Student: The target is small ribosomal subunit protein bS6 from the Parcubacteria group, and the site spans a helix and neighbouring strands and loops. The binder is an antibody Fv, numbered sequentially along each chain.

Target: MQIYELGYLILPSLAEDRVLQAAEAIKSLVSANDGSVFAGEDPIKIDLAYTMSKTVGASKYVVNEAYIGWVKFELEPEKLGGVKVGVEKMNEVLRFLLIKAPKETSFTFTQSMKKALEVAEESSSPEAGVEEKVAVE

Starting design: VH: QVQLVQSGAEVKKPGASVKVSCKASGYTFTSYDINWMRQAPGQGLEWMGWINPYLVITKYADKFQGRVTFTLDTSISTAYMELSRLRSDDTAVYYCARHTFKLPSFDYWGQGTLVTVSS VL: DVVMTQSPLSLPVTLGQPASISCRSSQSLDRPYREPYLHWYLQKPGQSPQLLIYKVSNRFSGVPDRFSGSGSGTDFTLKISRVEAEDVGVYYCMQTLYSPYTFGQGTKLEIK

Backbone model:
């Protein structure tokens, strides 16, 4: 068992109840891979530092805001791929970052996660050598 | 308000299958997992698994893997539990319950469905 | 699987007196900066279970303040400060941190 954090951005065009559905479903996806969610925050709308885009089928979404959320969980490393693939299939997820997290923290400062997601681009795979994040109120 | 209403009692023979329904009202059906539990007469509660209605993903307790199936009809906000190859020790009251990660726990339960398996 | 063990299994109590129920988990439910995912349910005679306490000590909506919960690690306690007739039933602890979710065996509370 290792501790991981999944930070995510959801398209701002979703109705607020759909955003909450997606957030709950992400926790269920972790549990489906035998993970244990022990911390997280439901999504809140934020402004992005720059415009991001996502293409879904023939539609291109270009946005300057998003809903940001995060979860921390325990999971066997070999099961992490199932979580990654599951989140990748969610069309409402603009971007996500999946990292190994410090076991001492149960909380992530929203601003730190926002910055991480803004620089993450295509690099959302977990790797050896994980950035530590300190939970603050 | 939030309600979970289950189908009526059933009597089955060994080897048969049973399908119990759980109709939700008073909330957005796809926002919460539905969990299934059972309780044999005079005994405690046993968790059987859950289904997420948004992604349509399931988790089954190992004890029931291969015999239980959870399904949905989202157009009528209804979850189903089907248990196959019934045995006499499957006689129990079956419950559905709504799970929320905010607790995280089961905040609303159905009234229960008695399934009796006898020859 | 996390095994939840309750004590006592039968609890006769005089009306108006306090009651205490113990729940022990086979492994720690502690996590950094978080209350354990340990919950208490009451199943009154002929009824479905109802949530009383979530995350060790938080009373669910509508639950009287005579109910309180405490504990950490592997040891958890539900207390009723003054037992009333409506408190009769079977009490279950449950954990939702690890899959499969698991219940204690139940504690039957009866009025003497």
């Amino acid at each position: 068992m290792q501790i991981y954090e999944l930070g995510y951005l959801i398209l701002p065009s979703l109705a607020e109840d759909r955003v909450l559905q997606a957030a709950e479903a992400i926790k269920s996806l972790v549990s489906a891979n035998d993970g244990s969610v022990f911390a997280g925050e439901d999504p809140i709308k934020i402004d992005l530092a720059y415009t991001m885009s996502k293409t879904v089928g023939a539609s291109k979404y270009v946005v300057n805001e998003a809903y940001i959320g995060w979860v921390k969980f325990e999971l066997e490393p070999e099961k992490l791929g199932g979580v990654k693939v599951g989140v990748e299939k969610m069309n409402e997820v603009l971007r996500f970052l999946l990292i190994k997290a410090p076991k001492e923290t149960s909380f992530t400062f929203t601003q730190s996660m926002k910055k991480a997601l803004e620089v993450a681009e295509e690099s959302s795979s977990p790797e050896a050598g994980v950035e530590e994040k300190v939970a603050v109120e | 308000q939030v309600q979970l209403v289950q189908s009526g009692a059933e009597v089955k023979k060994p080897g048969a299958s049973v399908k119990v329904s759980c109709k939700a009202s008073g909330y957005t059906f796809t926002s919460y997992d539905i969990n299934w539990m059972r309780q044999a007469p005079g005994q405690g509660l046993e968790w059987m698994g859950w289904i997420n209605p948004y992604l349509v993903i399931t988790k089954y307790a190992d004890k029931f893997q291969g015999r239980v199936t959870f399904t949905l009809d989202t157009s009528i906000s209804t979850a189903y539990m089907e248990l196959s190859r019934l045995r006499s020790d499957d006689t129990a009251v079956y419950y559905c319950a709504r799970h929320t990660f905010k607790l995280p726990s089961f905040d609303y339960w159905g009234q229960g469905t008695l399934v009796t398996v006898s020859s | 699987d996390v095994v939840m063990t309750q004590s006592p299994l039968s609890l006769p109590v005089t009306l108006g007196q306090p009651a205490s129920i113990s729940c022990r988990s086979s492994q720690s439910l502690d996590r950094p900066y978080r209350e354990p995912y340990l919950h208490w349910y009451l199943q009154k005679p002929g009824q479905s279970p109802q949530l009383l306490i979530y995350k060790v000590s938080n009373r669910f909506s509508g639950v009287p303040d005579r109910f309180s919960g405490s504990g950490s690690g592997t040891d958890f306690t539900l207390k009723i400060s003054r037992v009333e007739a409506e408190d009769v039933g079977v009490y279950y602890c449950m954990q939702t941190l690890y899959s499969p979710y698991t219940f204690g065996q139940g504690t039957k509370l009866e009025i003497k």

Tutor: All structures and binding outcomes here are computed, not measured.

Student: Heavy-chain F101 lies against target E24, K27 and S28, and its backbone hydrogen-bonds to E24. Does F101E improve recognition?

Tutor: No, predicted recognition worsens greatly, and no reliable binding mode emerges. Glutamate probably sacrifices the ring's packing while bringing like charge close to target E24.

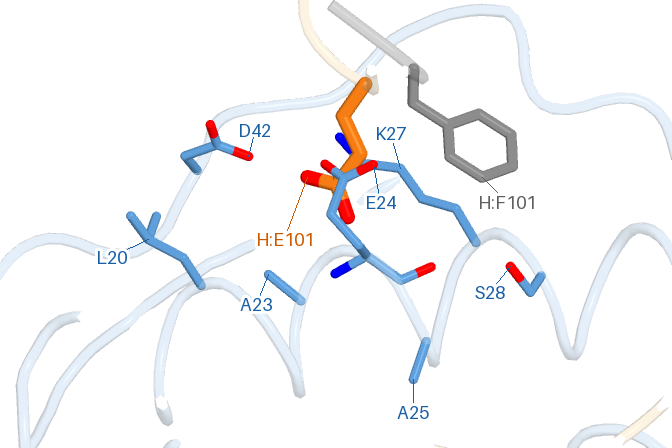
Heavy-chain F101E, with the old side chain grey, the new one orange, and target residues including E24, K27 and S28 blue. Only one of the repeated predictions is pictured each time, with dashes for its possible hydrogen bonds; a bond that most other predictions lack is treated as absent in the text.

Student: Light-chain R34 only grazes target F38, A39 and S106. Is the R34Y mutant a better binder than the starting design?

Tutor: Yes, it is predicted to bind better and becomes the current lead. Tyrosine rests against target F38 and A39 and hydrogen-bonds to K72. Its ring seems to suit this nonpolar patch.

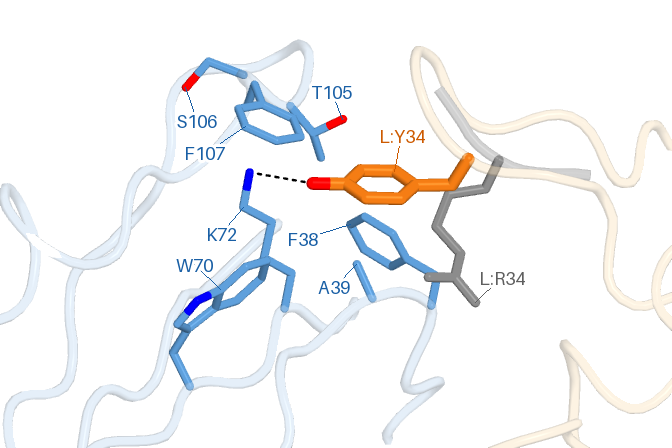
Light-chain R34Y beside target F38, A39 and K72.

Student: Heavy-chain T30 hydrogen-bonds to target Q21, and heavy-chain H99 brushes target E24. Would T30H with H99F be affinity-maturing?

Tutor: Yes, predicted affinity matures, and both carry forward. The histidine packs against target Q21, while the phenylalanine makes no lasting target contact. Neither mutation can be credited alone.

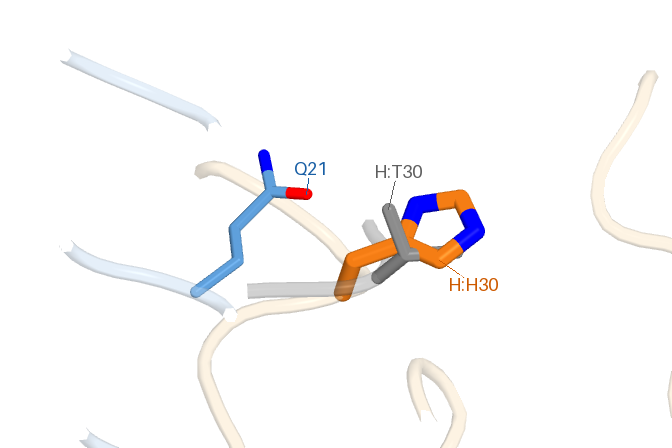
Heavy-chain T30H beside target Q21.

Student: Heavy-chain N52 sits against target A25 and S28, hydrogen-bonding to the serine. Does N52F favour or disfavour binding?

Tutor: It strongly disfavours predicted binding, leaving no dependable pose. The ring cannot replace that hydrogen bond and is probably too bulky so near the helix.

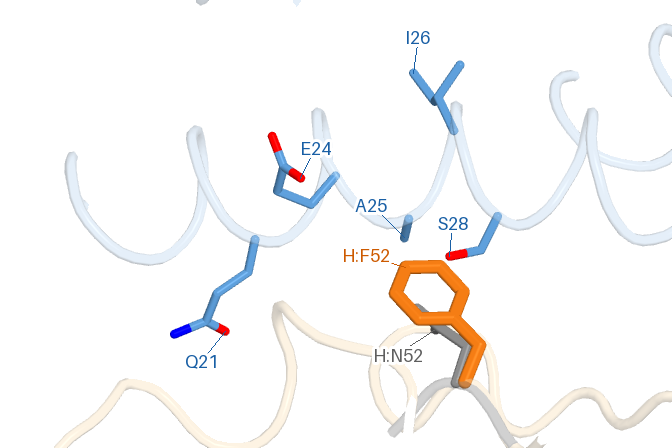
Heavy-chain N52F beside target A25 and S28.

Student: At the same position, does heavy-chain N52H improve recognition?

Tutor: No, modelled recognition is far worse, and the pose is again uncertain. Histidine can form hydrogen bonds, so ring size and shape may be the trouble.

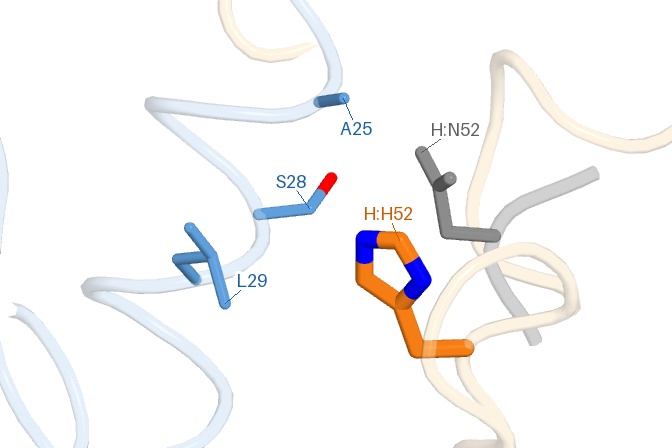
Heavy-chain N52H beside target A25, S28 and L29.

Student: Heavy-chain D33 hydrogen-bonds to target S28, heavy-chain W50 covers target S28, S31 and A32, and heavy-chain F101 now contacts target K27 and S28. Do D33S, W50F and F101R together make a better binder?

Tutor: No, a much poorer one is predicted, in a shifted pose. The serine scarcely reaches the target, and the phenylalanine misses target A32. The arginine lies along target E24 and K27, where the lysine may repel it. Any of these could contribute.

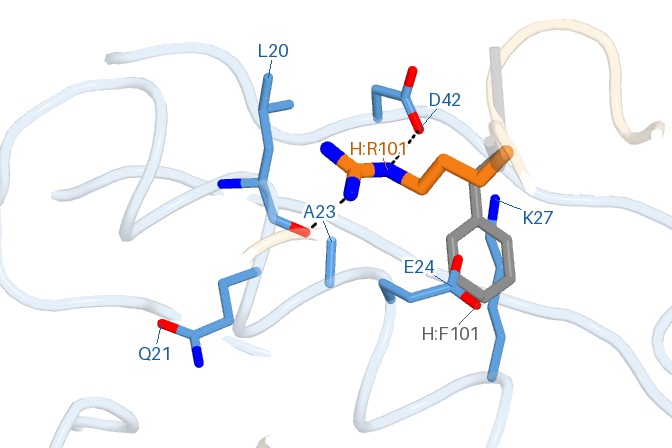
Heavy-chain F101R beside target E24 and K27.

Student: Would heavy-chain D33R alone, replacing that partner of target S28, mature affinity?

Tutor: No, computed affinity erodes sharply, although arginine hydrogen-bonds to target S28 and S31. Heavy-chain N52 and F101 each lose some helix contact, so its length may disturb the surrounding fit.

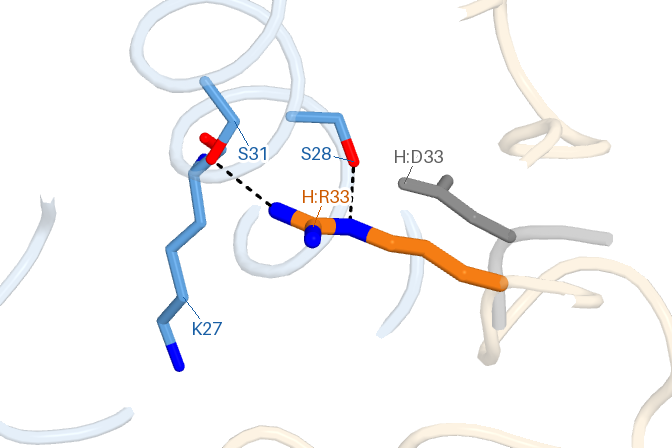
Heavy-chain D33R beside target K27, S28 and S31.

Student: Heavy-chain H30 leans on target Q21, while heavy-chain V56 has no consistent target contact. Does H30D with V56D favour or disfavour binding?

Tutor: The pair heavily disfavours predicted binding, despite a salt bridge from heavy-chain D30 to target R18. Heavy-chain D56 finds no partner, and the contacts don't readily explain so large a drop.

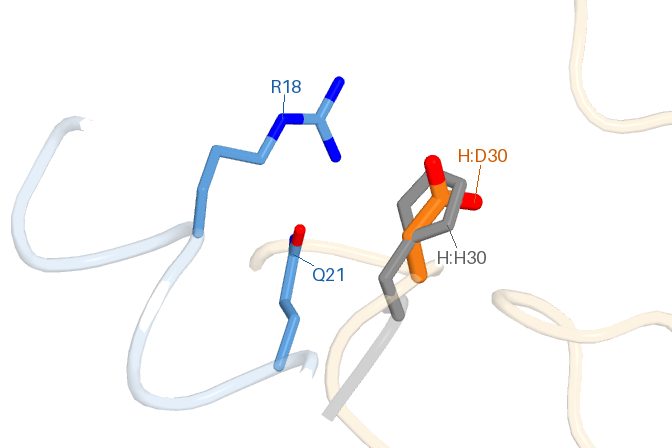
Heavy-chain H30D beside target R18 and Q21.

Student: Light-chain Y37 hydrogen-bonds to the backbone of target V37. Does Y37L improve recognition?

Tutor: No, predicted recognition falls steeply, with no trustworthy pose. Leucine presumably lacks both the reach and the hydroxyl to engage that strand.

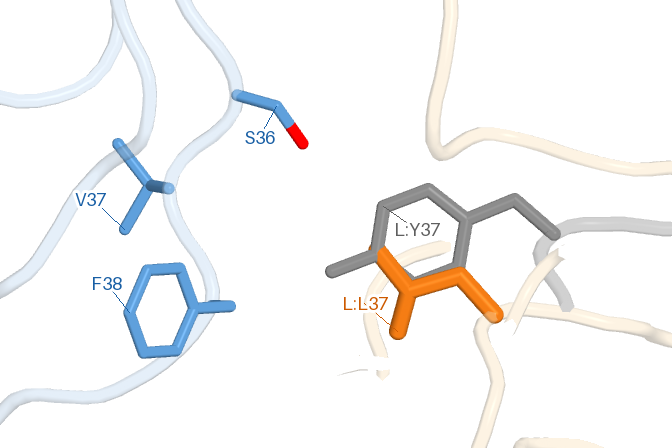
Light-chain Y37L beside target S36, V37 and F38.

Student: Heavy-chain K59 forms a salt bridge with target D34. Light-chain Y33 touches target I3, F38, K103 and S106, hydrogen-bonding to the K103 backbone. Does heavy-chain K59L with light-chain Y33K and Y37F give a better binder?

Tutor: No, it is predicted to be far poorer and cannot be placed reliably. The mutations remove a paired charge, an aromatic surface and the hydroxyl that meets target V37, though their separate costs are unknown.

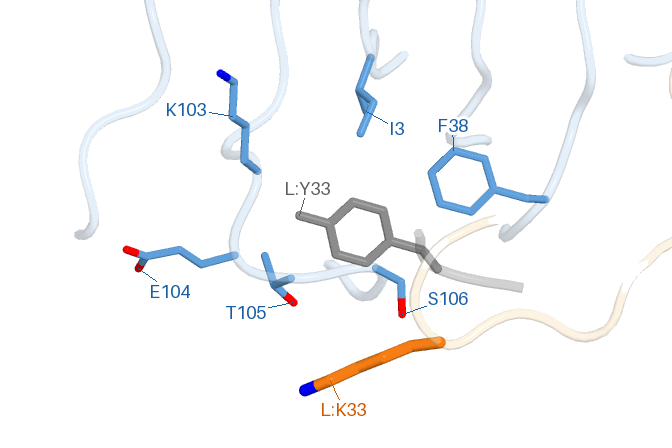
Light-chain Y33K beside target I3, F38, K103 and S106.

Student: Heavy-chain Y54 spans target Q21, A22, A25 and E92, hydrogen-bonding to the glutamate. Would Y54S be affinity-maturing?

Tutor: No, expected affinity erodes severely. Serine touches and hydrogen-bonds to target Q21, but appears too small to bridge the helix and the loop carrying target E92.

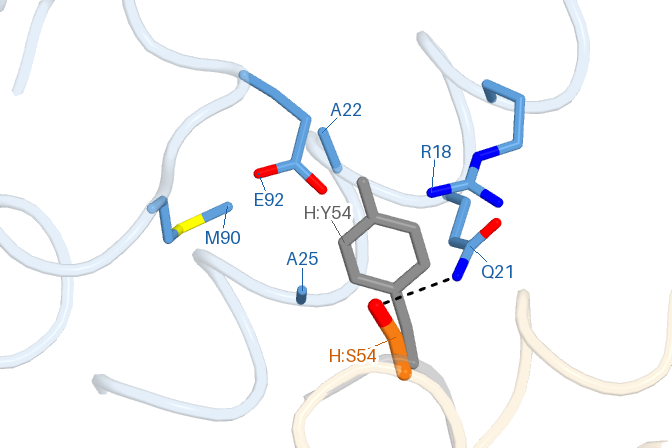
Heavy-chain Y54S beside target Q21, A25 and E92.

Student: Heavy-chain T28 contacts target Q21, and light-chain Y33 and Y37 keep their bonds to the target backbone. Does heavy-chain T28Y with light-chain Y33E and Y37W favour or disfavour binding?

Tutor: It disfavours modelled binding. The pose moves, putting the tyrosine against target D17 and R18, the glutamate against F107, and the tryptophan against V37 and F38. Heavy-chain N52 loses its hydrogen bond to target S28, and the new packing may not repay the lost bonds.

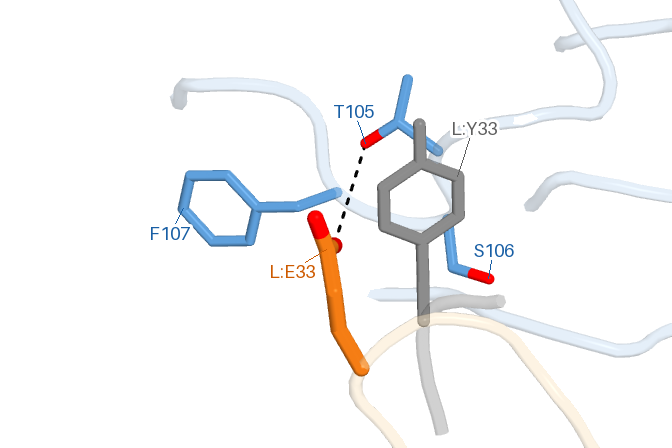
Light-chain Y33E beside target T105, S106 and F107.

Student: Does heavy-chain K59D, at the salt bridge with target D34, improve recognition?

Tutor: No, predicted recognition is much worse, with no convincing bound arrangement. Reversing the charge likely turns attraction into repulsion.

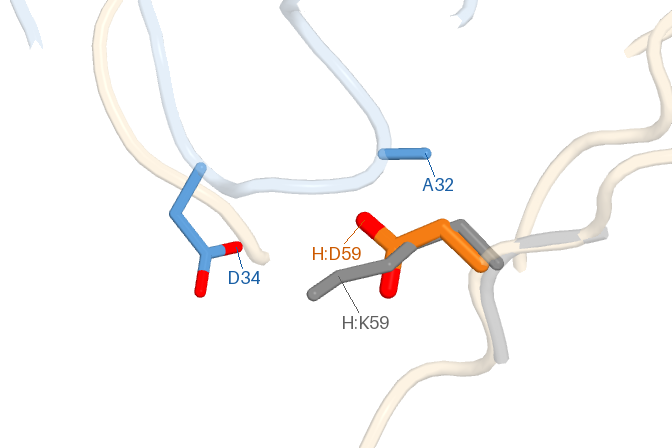
Heavy-chain K59D beside target A32 and D34.

Student: Heavy-chain H30 rests on target Q21, and heavy-chain S31 skims target Q21 and E24. Light-chain Y34 now contacts target F38 and E74, hydrogen-bonding to the latter. Do heavy-chain H30T and S31I with light-chain Y34R make a better binder?

Tutor: Yes, this mutant is predicted to bind better and becomes the current lead. In a shifted pose, isoleucine nestles against target D17, L20 and Q21. The restored threonine hydrogen-bonds to target Q21, and the restored arginine contacts target A39 and bonds to the S106 backbone. Added nonpolar packing on the helix plausibly helps, but its effect isn't isolated.

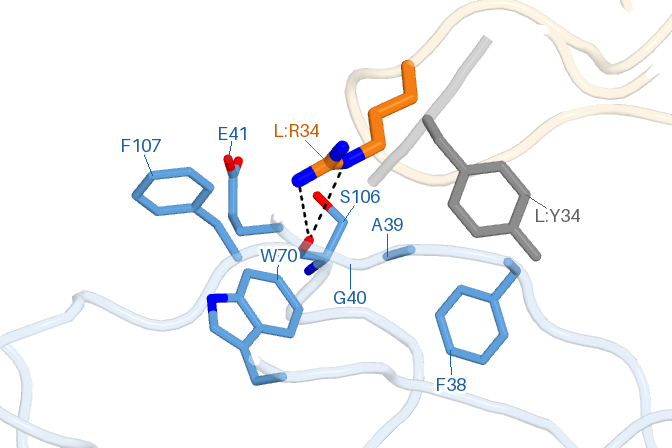
Light-chain Y34R beside target F38, A39 and S106.

Student: Heavy-chain W50 still covers target S28, S31 and A32. Would W50Q mature affinity?

Tutor: No, predicted affinity stays about flat, so the current lead keeps tryptophan. Glutamine hydrogen-bonds to target S31, perhaps offsetting the lost packing.

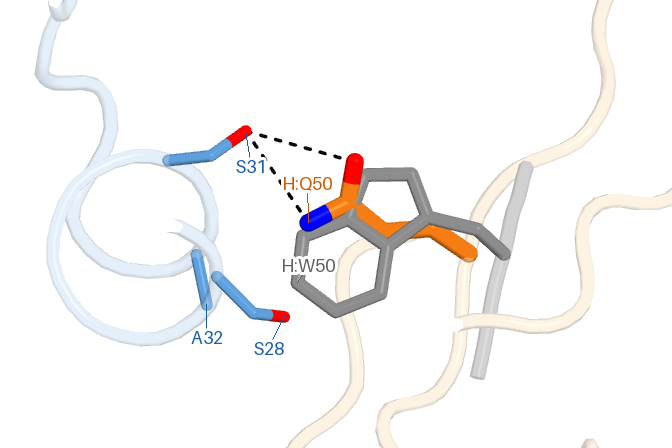
Heavy-chain W50Q beside target S28, S31 and A32.

Student: Heavy-chain N52 now simply rests against target S28. Does N52R favour or disfavour binding?

Tutor: It disfavours predicted binding, even though arginine contacts target E24, A25 and S28 and hydrogen-bonds to the serine. Space here is probably tight, with a flexible chain fitting less badly than a ring.

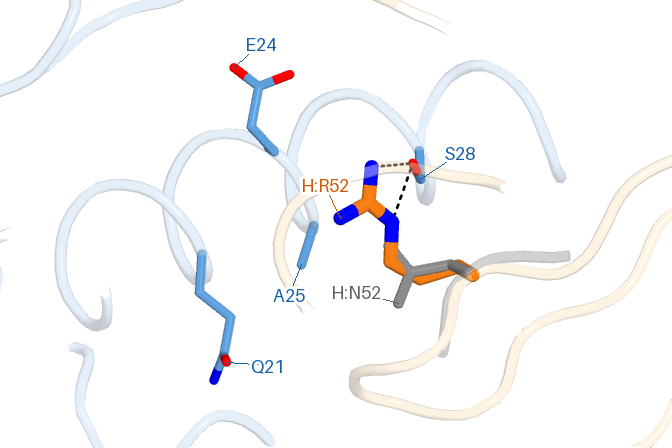
Heavy-chain N52R beside target E24, A25 and S28.

Student: Which design ranks highest overall?

Tutor: The current lead, from the mutant combining heavy-chain H30T and S31I with light-chain Y34R: VH: QVQLVQSGAEVKKPGASVKVSCKASGYTFTIYDINWMRQAPGQGLEWMGWINPYLVITKYADKFQGRVTFTLDTSISTAYMELSRLRSDDTAVYYCARFTFKLPSFDYWGQGTLVTVSS VL: DVVMTQSPLSLPVTLGQPASISCRSSQSLDRPYREPYLHWYLQKPGQSPQLLIYKVSNRFSGVPDRFSGSGSGTDFTLKISRVEAEDVGVYYCMQTLYSPYTFGQGTKLEIK

It differs from the start only by heavy-chain S31I and H99F, and is predicted to bind far better.

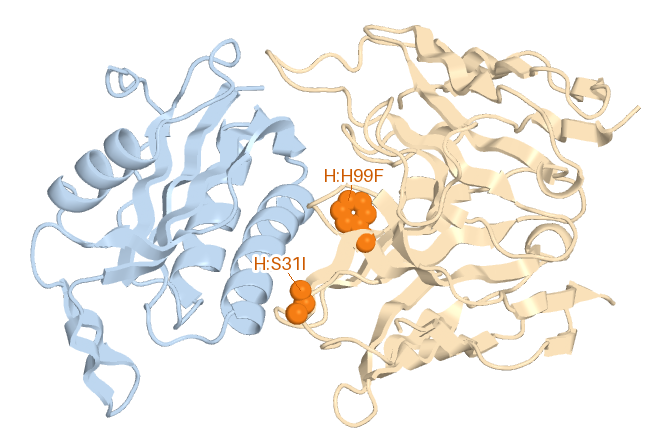
The whole final complex, with the target pale blue, the binder pale orange, and heavy-chain I31 and F99 as orange spheres.

Student: What does this target want from a binder?

Tutor: The predictions favour nonpolar and aromatic side chains along the helix: heavy-chain F101 over target E24, K27 and S28, and heavy-chain Y54 reaching from target Q21 and A25 to E92. The top design also sets heavy-chain I31 against target L20. Around target S28, they favour compact polar residues, heavy-chain D33 and N52, while heavy-chain position 50 accepts tryptophan or glutamine. Target D34 is best met by a positive charge, heavy-chain K59.

Along the strands, tyrosine is preferred at light-chain position 37. It also helps as a single mutation at light-chain position 34, although the top design has arginine there. The predictions argue against enlarging heavy-chain D33 or N52, shrinking heavy-chain Y54, or placing acids at heavy-chain positions 59 and 101. An extra hydrogen bond or salt bridge does not by itself ensure better predicted binding.